The binding site on the N-acetyltransferase GCN5 from Bacillota poses a problem of mixed chemistry. Its largely helical surface sets leucine, isoleucine, methionine and tyrosine among acidic and basic side chains, so a binder has to cover greasy patches while accommodating the charges beside them. Here a 74-residue minibinder meets that surface with its β-strands.

Target sequence: MIKLETERLIIRDHVEEDIHSLHKLISDEKVMYYLPEIKTKSLDESMENLYEGIKESKLENRTKYYFGIVLKESNEYVGEIGYTVLFDSPEGKVVNLGYFILPEFWGKGFTSEAAKEVINYAFKQGDVIKVETGCIKDNAASEKVMKSIGMIKEGEFKKHVLLNSRLYDRVEYRLLKEEWI

Starting binder: GDKASYLRIFDIGDDAVLVADAEDLDTGVLGRIIVVIDNGKIKVFFYDFETLILSKVPPEDVDDVLRQVEELKQ

Folding the sequences together gives this model.
Amino acid sequence: MIKLETERLIIRDHVEEDIHSLHKLISDEKVMYYLPEIKTKSLDESMENLYEGIKESKLENRTKYYFGIVLKESNEYVGEIGYTVLFDSPEGKVVNLGYFILPEFWGKGFTSEAAKEVINYAFKQGDVIKVETGCIKDNAASEKVMKSIGMIKEGEFKKHVLLNSRLYDRVEYRLLKEEWI
Amino acid sequence: GDKASYLRIFDIGDDAVLVADAEDLDTGVLGRIIVVIDNGKIKVFFYDFETLILSKVPPEDVDDVLRQVEELKQ
């Protein structure tokens, strides 16, 4: 069970008690607007998602690190942050960072605060050498988070993502272990 | 049969997830019974603590599992 702390947040592996909040998060139209492949359409889909994350948290060779973000002061569930292992090599791991926050908690700097702590954990304790994050270019909020945590744009891919019958550009950001202080 | 205990209920409007500790009395396998109520439809799952596999409870066993979970509410 991983549990990380920041000034305002607890970032920890999901528990069964998270089902209500997680379902609210990953079924939300606003939260999932740019992520239709992640959005769940029913409570049982969200329950299956929750238990996959719990399973991963107990695996010895874990590849999915999906954490709940909780406010220290109120115990409110804020959202999810974490990473998936893309490559596991003798030089270390390359991971993809993802995050989603409930709309009522937007604009408070919680995503950036949580992301800095998760990245620090990944580099210092997780044997990670590179963090990648990408989004549709029109998703300015996600890109702002990437910039705020010091990630560097690695590429822009024109008309690379199909969403709602329209083509969108995709941006990709990176952070290397030696770039992290 | 299964023995269920320690019921927890997570309500989401008219929907719910009910979770109970479980022991399969024939095999001794420990796990969780998970009952999902979604738009009036009920699905029942078993999460095996040893294998970490989530599986659907077979249709022929659902009523017995639901009966045990209902007894825990009392």
């Amino acid at each position: 069970m991983i549990k990380l702390e920041t000034e305002r947040l607890i970032i920890r592996d999901h528990v069964e008690e998270d089902i209500h909040s997680l379902h609210k998060l990953i079924s939300d139209e606003k939260v999932m607007y740019y992520l239709p492949e992640i959005k769940t359409k029913s409570l049982d889909e969200s329950m299956e998602n929750l238990y996959e994350g719990i399973k991963e948290s107990k695996l010895e060779n874990r590849t999915k690190y999906y954490f709940g973000i909780v406010l220290k002061e109120s115990n409110e569930y804020v959202g999810e942050i974490g990473y998936t292992v893309l490559f596991d090599s003798p030089e270390g791991k390359v991971v993809n960072l993802g995050y989603f926050i409930l709309p009522e908690f937007w604009g408070k700097g919680f995503t950036s605060e949580a992301a800095k702590e998760v990245i620090n954990y990944a580099f210092k304790q997780g044997d990670v050498i590179k963090v990648e994050t990408g989004c549709i270019k029109d998703n300015a909020a996600s890109e702002k988070v990437m910039k705020s945590i010091g990630m560097i744009k690695e590429g822009e891919f024109k008309k690379h993502v199909l969403l709602n019958s329209r083509l969108y550009d995709r941006v990709e950001y990176r952070l290397l272990k030696e770039e992290w202080i | 049969g299964d023995k269920a205990s320690y019921l927890r209920i997570f309500d989401i409007g008219d929907d719910a997830v009910l979770v109970a500790d479980a022991e399969d009395l024939d095999t001794g396998v420990l796990g969780r019974i998970i009952v999902v109520i979604d738009n009036g439809k009920i699905k029942v799952f078993f999460y095996d603590f040893e294998t970490l596999i989530l599986s659907k409870v077979p249709p022929e066993d659902v009523d017995d599992v639901l009966r045990q979970v209902e007894e825990l509410k009392q």

All structures and binding outcomes are computed, and none has been checked by experiment. Each mutant is built on and compared with the reference, the best design so far, which is initially the starting binder. Swaps always refer to binder positions.

## V17F+V36Y

Binder Val17 touches target Ile19 and Leu43, while Val36 rests on target Leu43, Asp44 and Met47. The mutant is predicted to stick worse than the reference. It has no reliable modelled placement, perhaps because two aromatic rings crowd the space around Leu43.

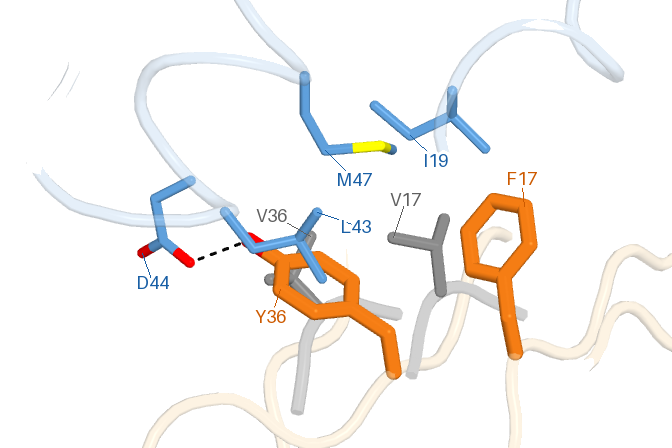
V17F+V36Y beside target Ile19, Leu43, Asp44 and Met47, with old side chains gray, new ones orange and target residues blue. Throughout, dashed lines are the polar contacts of just the one model drawn; the text goes by what most predictions agree on, which may be fewer bonds.

## R32M+V36M

Binder Arg32 forms a salt bridge with target Glu16, and Val36 covers target Leu43, Asp44 and Met47. This mutant is expected to associate less readily than the reference. Its contacts are uncertain, but the lost charge pair or the longer chain at 36 could be responsible.

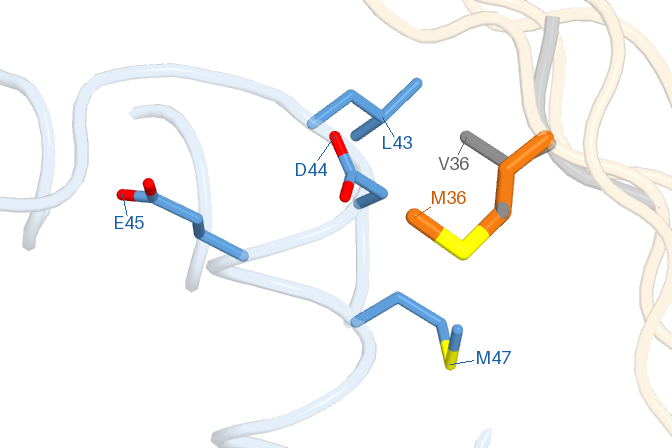
V36M overlaid on the reference pose, near target Leu43, Asp44, Glu45 and Met47.

## F10M+Y47W

Binder Phe10 lies against target Glu17 and Ile19, and Tyr47 against target Tyr51. The swaps leave the predicted grip about unchanged and are not kept. Met10 touches target Glu16 and Glu17, and Trp47 reaches target Lys55 as well as Tyr51. Binder Phe45 gains target Asp44 while Val17 loses target Leu43, so gains and losses may cancel.

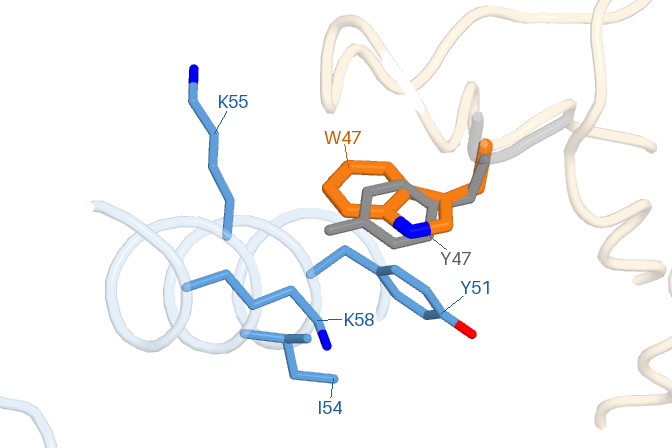
Y47W beside target Tyr51, Ile54, Lys55 and Lys58.

## A16M+V36Y

Binder Ala16 only grazes target Leu43, which Val36 contacts along with Asp44 and Met47. The binder bearing both swaps is predicted to stick worse than the reference. No dependable complex emerges, and an oversized tyrosine at 36 is again a suspect.

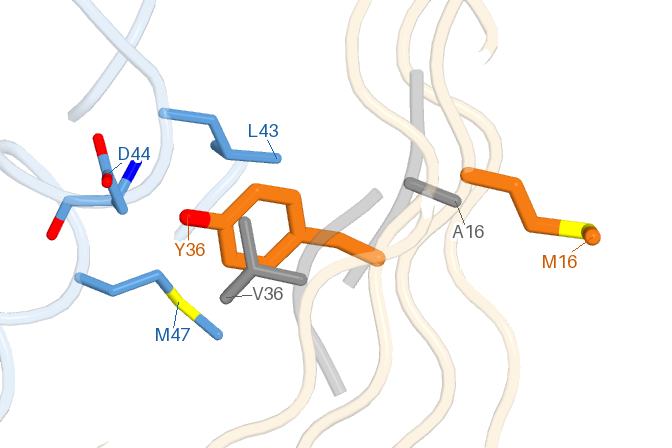
A16M+V36Y near target Leu43, Asp44 and Met47.

## L54K

Binder Leu54 sits against target Met47 and Glu48. The lysine mutant is computed to associate less readily, with no clear placement. Although lysine could in principle pair with Glu48, leucine's nonpolar cover for Met47 seems to matter more.

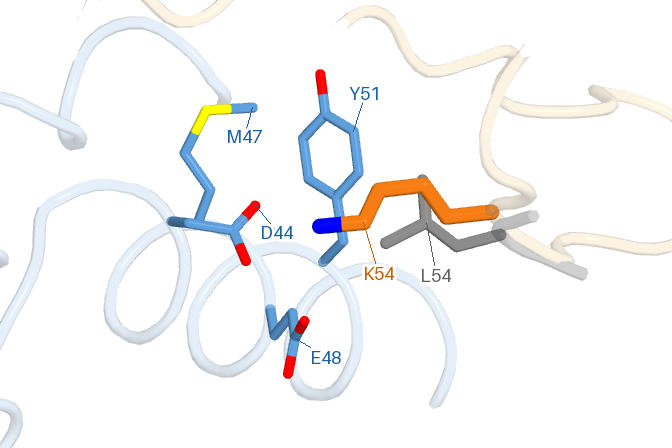
L54K beside target Asp44, Met47, Glu48 and Tyr51.

## R8H

Binder Arg8 makes a salt bridge to target Glu16. Putting histidine here loosens the predicted grip and leaves the binding geometry unresolved. Histidine is shorter and mostly uncharged at neutral pH, so it probably cannot maintain the bridge.

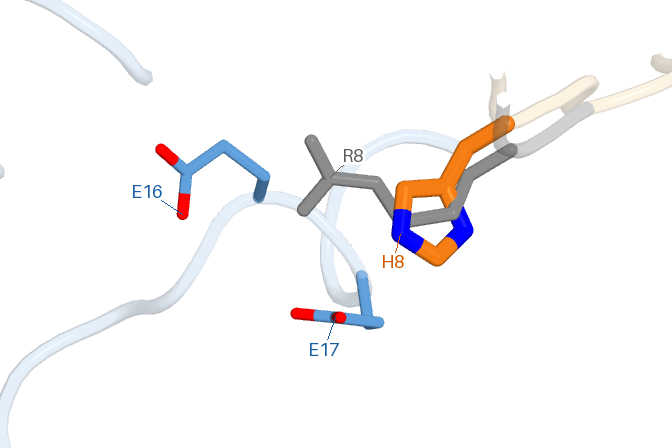
R8H near target Glu16 and Glu17.

## Y47F+L54N

Binder Tyr47 contacts target Tyr51, and Leu54 contacts target Met47 and Glu48. The mutant is predicted to stick worse than the reference, and its contacts cannot be assigned. Phenylalanine preserves the ring, so the small, polar asparagine is the likelier cause, though this pair does not isolate it.

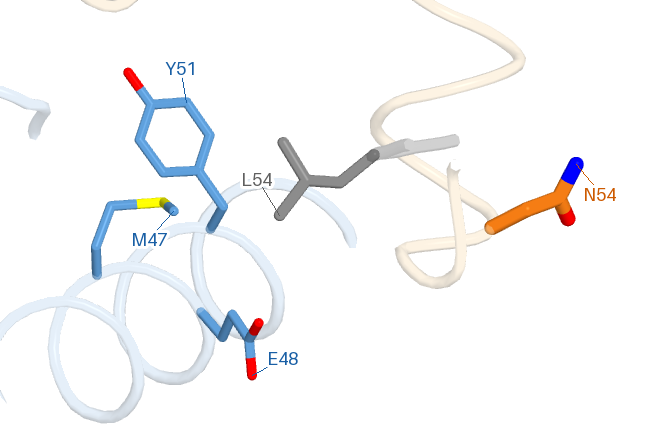
L54N overlaid on the reference pose, beside target Met47, Glu48 and Tyr51.

## V36R+F45M

Binder Val36 and Phe45 both touch target Met47, with the valine also meeting Leu43 and Asp44. This mutant is expected to associate less readily than the reference. The model gives no trustworthy arrangement. Any attraction between arginine and Asp44 may be outweighed by crowding or by losing the ring at 45.

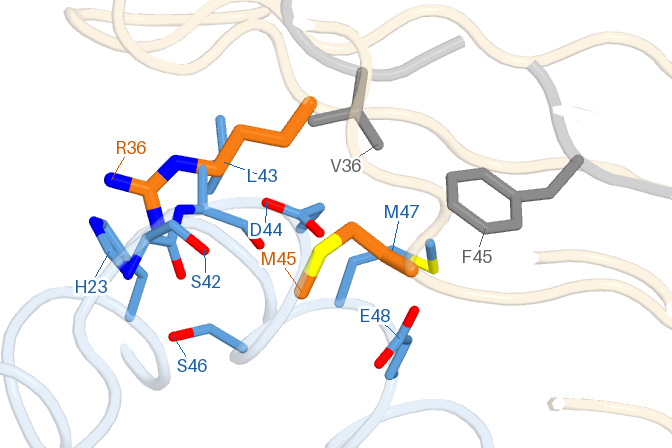
V36R+F45M overlaid on the reference pose, with target residues including Leu43, Asp44, Met47 and Glu48.

## I12V+F45I

Binder Ile12 leans on target His20 and Leu43, and Phe45 on target Met47. Together the swaps weaken the computed grip, leaving the binder's position in doubt. Both replacements are nonpolar but smaller, which suggests that reach or shape matters at one or both positions.

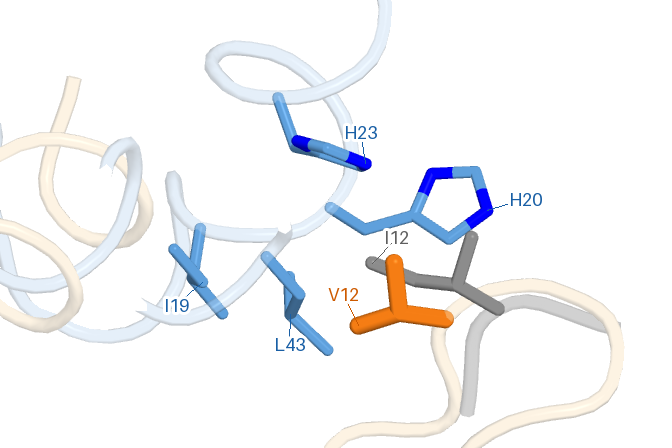
I12V overlaid on the reference pose, near target Ile19, His20, His23 and Leu43.

## A16F+F45R

Binder Ala16 lies at the fringe of target Leu43, while Phe45 covers target Met47. With these swaps the binder is predicted to stick worse, and no convincing complex results. A charge beside Met47 may be costly, as may the added bulk at 16.

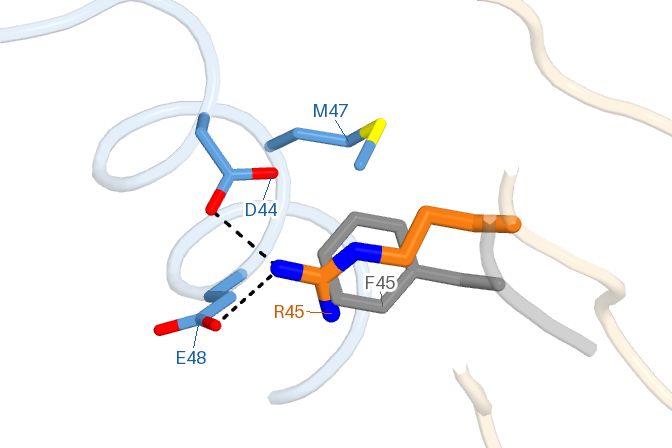
F45R beside target Asp44, Met47 and Glu48.

## V36F+I37Y

Binder Val36 nestles among target Leu43, Asp44 and Met47, whereas Ile37 hardly reaches Leu43. The mutant is modelled as associating less readily, without a settled pose. This fits a size limit at 36, although the tyrosine at 37 could also contribute.

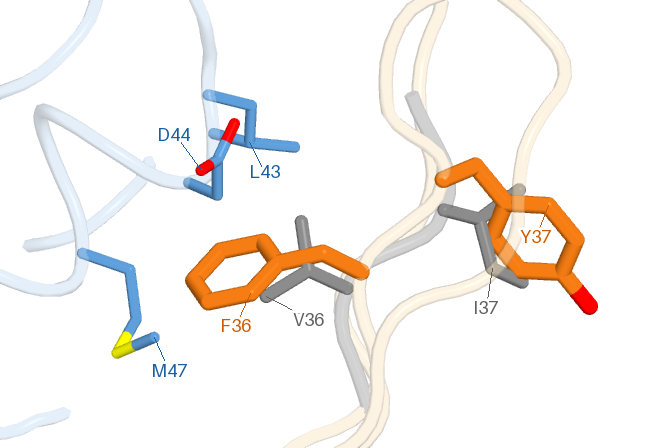
V36F+I37Y overlaid on the reference pose, near target Leu43, Asp44 and Met47.

## Y6E+A16E

Binder Tyr6, in a loop, has no consistent target contact, and Ala16 just brushes target Leu43. Adding the two glutamates loosens the predicted grip. The new placement is unreliable, and the old contacts explain little. Extra negative charge may be unwelcome near an already acidic site.

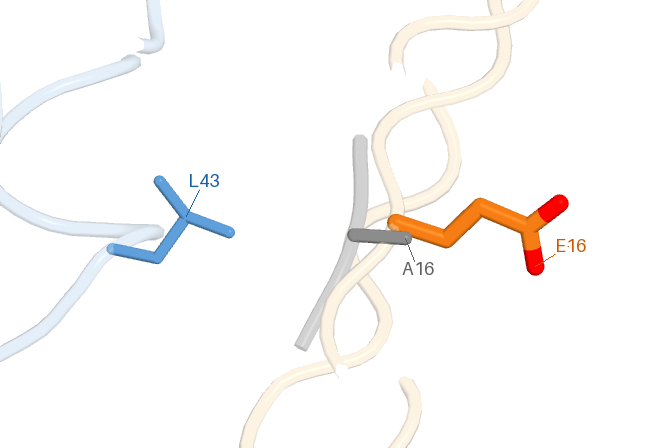
A16E beside target Leu43.

## R8H+V36K

Binder Arg8 pairs with target Glu16, and Val36 meets target Leu43, Asp44 and Met47. This mutant is expected to stick worse than the reference, and its interface is undefined. R8H is already unfavorable alone, so the lysine's own effect remains unknown.

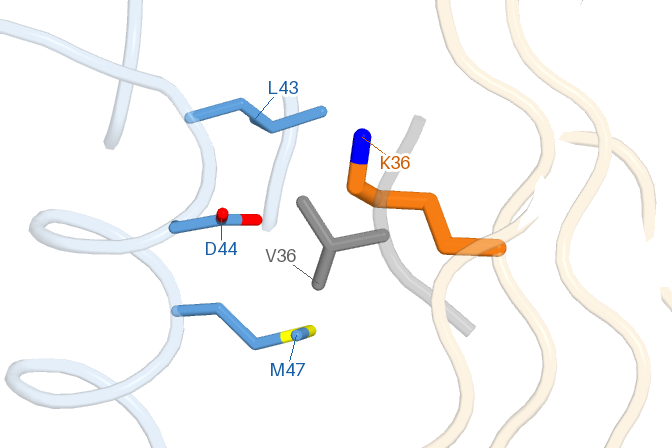
V36K near target Leu43, Asp44 and Met47.

## D11P+D38E

Binder Asp11 skims target His20. Binder Asp38 touches target Leu43 and hydrogen-bonds to its backbone, close to the like charge of target Asp44. The mutant is predicted to associate more readily and becomes the reference.

Glu38 keeps those interactions, including the nearby negative charge, and adds contact with target Ser42, while Pro11 remains marginal. Binder Phe10 also gains target Glu16, and Phe45 gains target Asp44. Glutamate's extra reach may improve the fit, or replacing Asp11 may help by removing a charge and stiffening the backbone. Neither swap can take sole credit.

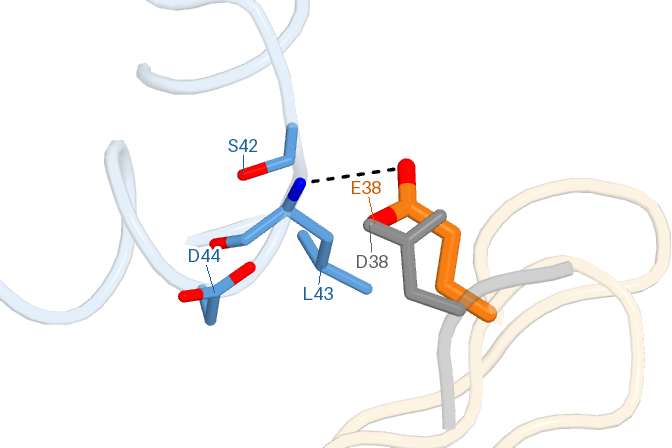
D38E beside target Ser42, Leu43 and Asp44.

## Y47F

Binder Tyr47 rests against target Tyr51, and this swap removes only its hydroxyl. Grafting it onto the reference greatly improves the predicted grip, so it is carried forward.

Phe47 retains Tyr51 and adds target Lys55. Without a hydroxyl needing water or a hydrogen-bond partner, the ring may settle better against Tyr51 and the lysine's hydrocarbon stem. This also points to L54N as the liability in Y47F+L54N, although that mutant has a different background.

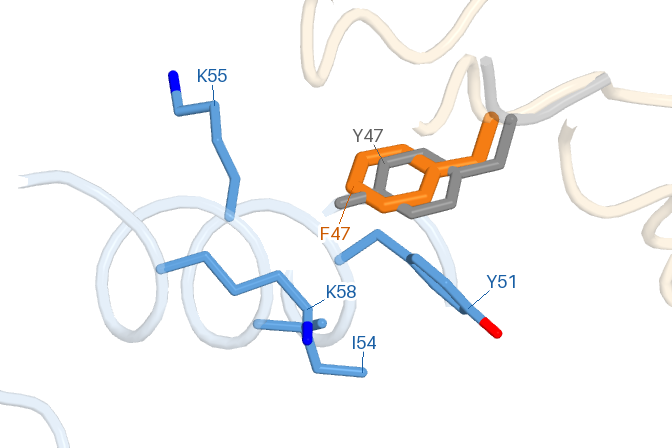
Y47F beside target Tyr51, Ile54, Lys55 and Lys58.

## E38I+L54H

Binder Glu38 touches target Ser42 and Leu43 and hydrogen-bonds to the latter's backbone, while Leu54 covers target Met47 and Glu48. The mutant is predicted to stick far worse than the reference, with no credible placement. Isoleucine's side chain cannot make that hydrogen bond, and histidine is another polar replacement for Leu54, so both may contribute.

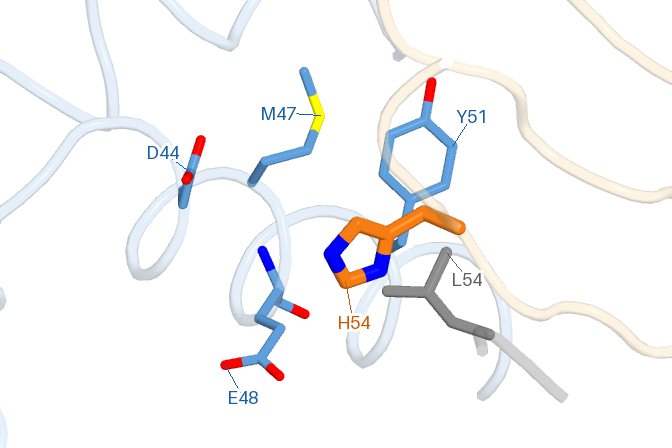
L54H near target Asp44, Met47, Glu48 and Tyr51.

## D2Y+V19I

Binder Asp2 makes no lasting contact, and Val19 only grazes target Glu16 and Tyr51. This mutant is computed to associate more readily and becomes the reference.

Binder Ile19 now presses against target Glu16. Binder Arg32 gains packing on Glu16 and loses it on target Tyr51, while Phe10 gives up Glu16. Isoleucine's extra carbon plausibly fills a gap. Tyr2 has no stable target contact, but an indirect contribution cannot be excluded.

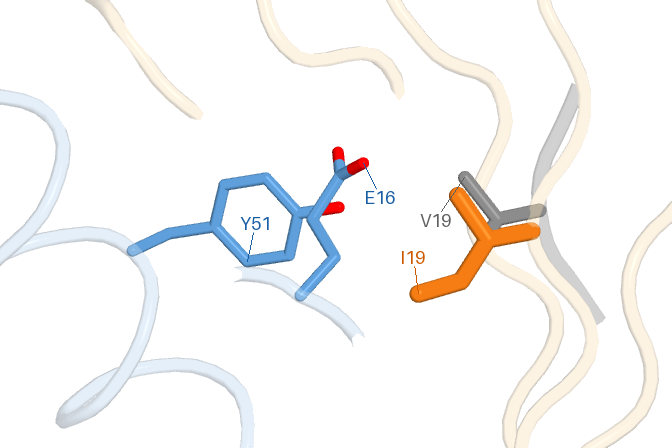
V19I beside target Glu16 and Tyr51.

## I19N+I34E

Binder Ile19 contacts target Glu16, and Ile34 spans target Met47 and Tyr51. These swaps sharply loosen the predicted grip and are not kept.

Asn19 scarcely reaches Glu16 or Tyr51, and binder Phe47 loses target Lys55. Glu34 keeps both neighbors and even hydrogen-bonds to Tyr51. That bond probably cannot repay the combined cost of partly burying a charge and thinning the packing.

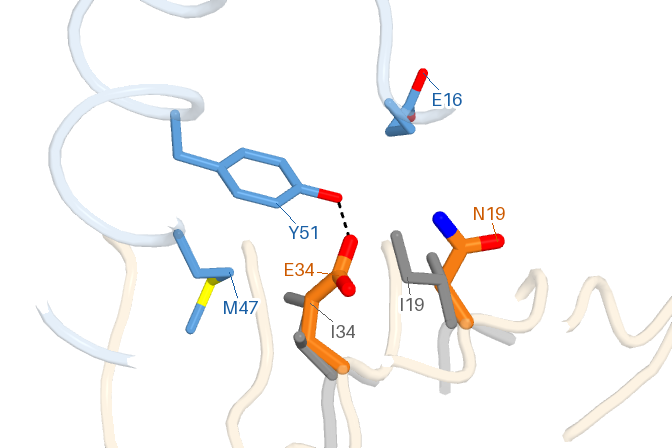
I19N+I34E near target Glu16, Met47 and Tyr51.

## What the target favors

The best design carries D2Y+D11P+V19I+D38E+Y47F. Its interface is modelled with confidence, and it is predicted to bind far better than the starting binder.

Final sequence: GYKASYLRIFPIGDDAVLIADAEDLDTGVLGRIIVVIENGKIKVFFFDFETLILSKVPPEDVDDVLRQVEELKQ

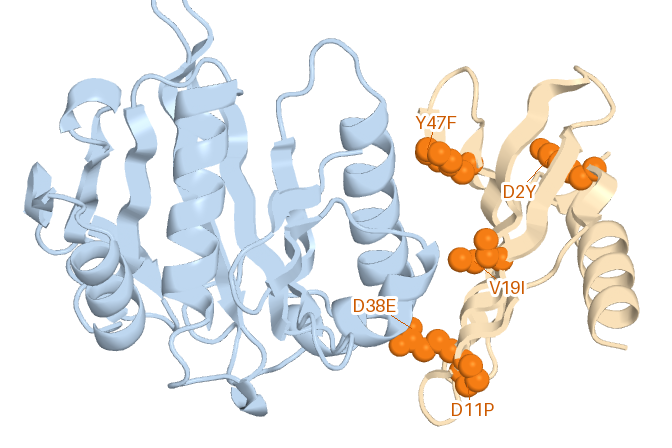
The final complex, with the target pale blue, the binder pale orange and side chains that differ from the start as orange spheres.

The predictions favor a nonpolar center, with binder Ile12, Val17, Ile34, Val36, Phe45 and Leu54 covering target Leu43 and Met47. The clearest single preference is phenylalanine over tyrosine at binder position 47, against target Tyr51 and Lys55. Binder Phe10 and the untested Leu52 extend the packing on either side.

Around this center, the favored design pairs binder Arg8 and Arg32 with target Glu16, and the untested Lys43 with target Asp44. Binder Glu38 hydrogen-bonds to the target's Leu43 backbone, and binder Ile19 fills in beside Glu16, though support for both comes from paired swaps.

The predictions argue against histidine at binder position 8 and polar or charged residues at 54. Less certainly, because the swaps come in pairs, they disfavor larger side chains at 36, replacing the ring at 45, polar residues at 19 and 34, and giving up the hydrogen bond at 38.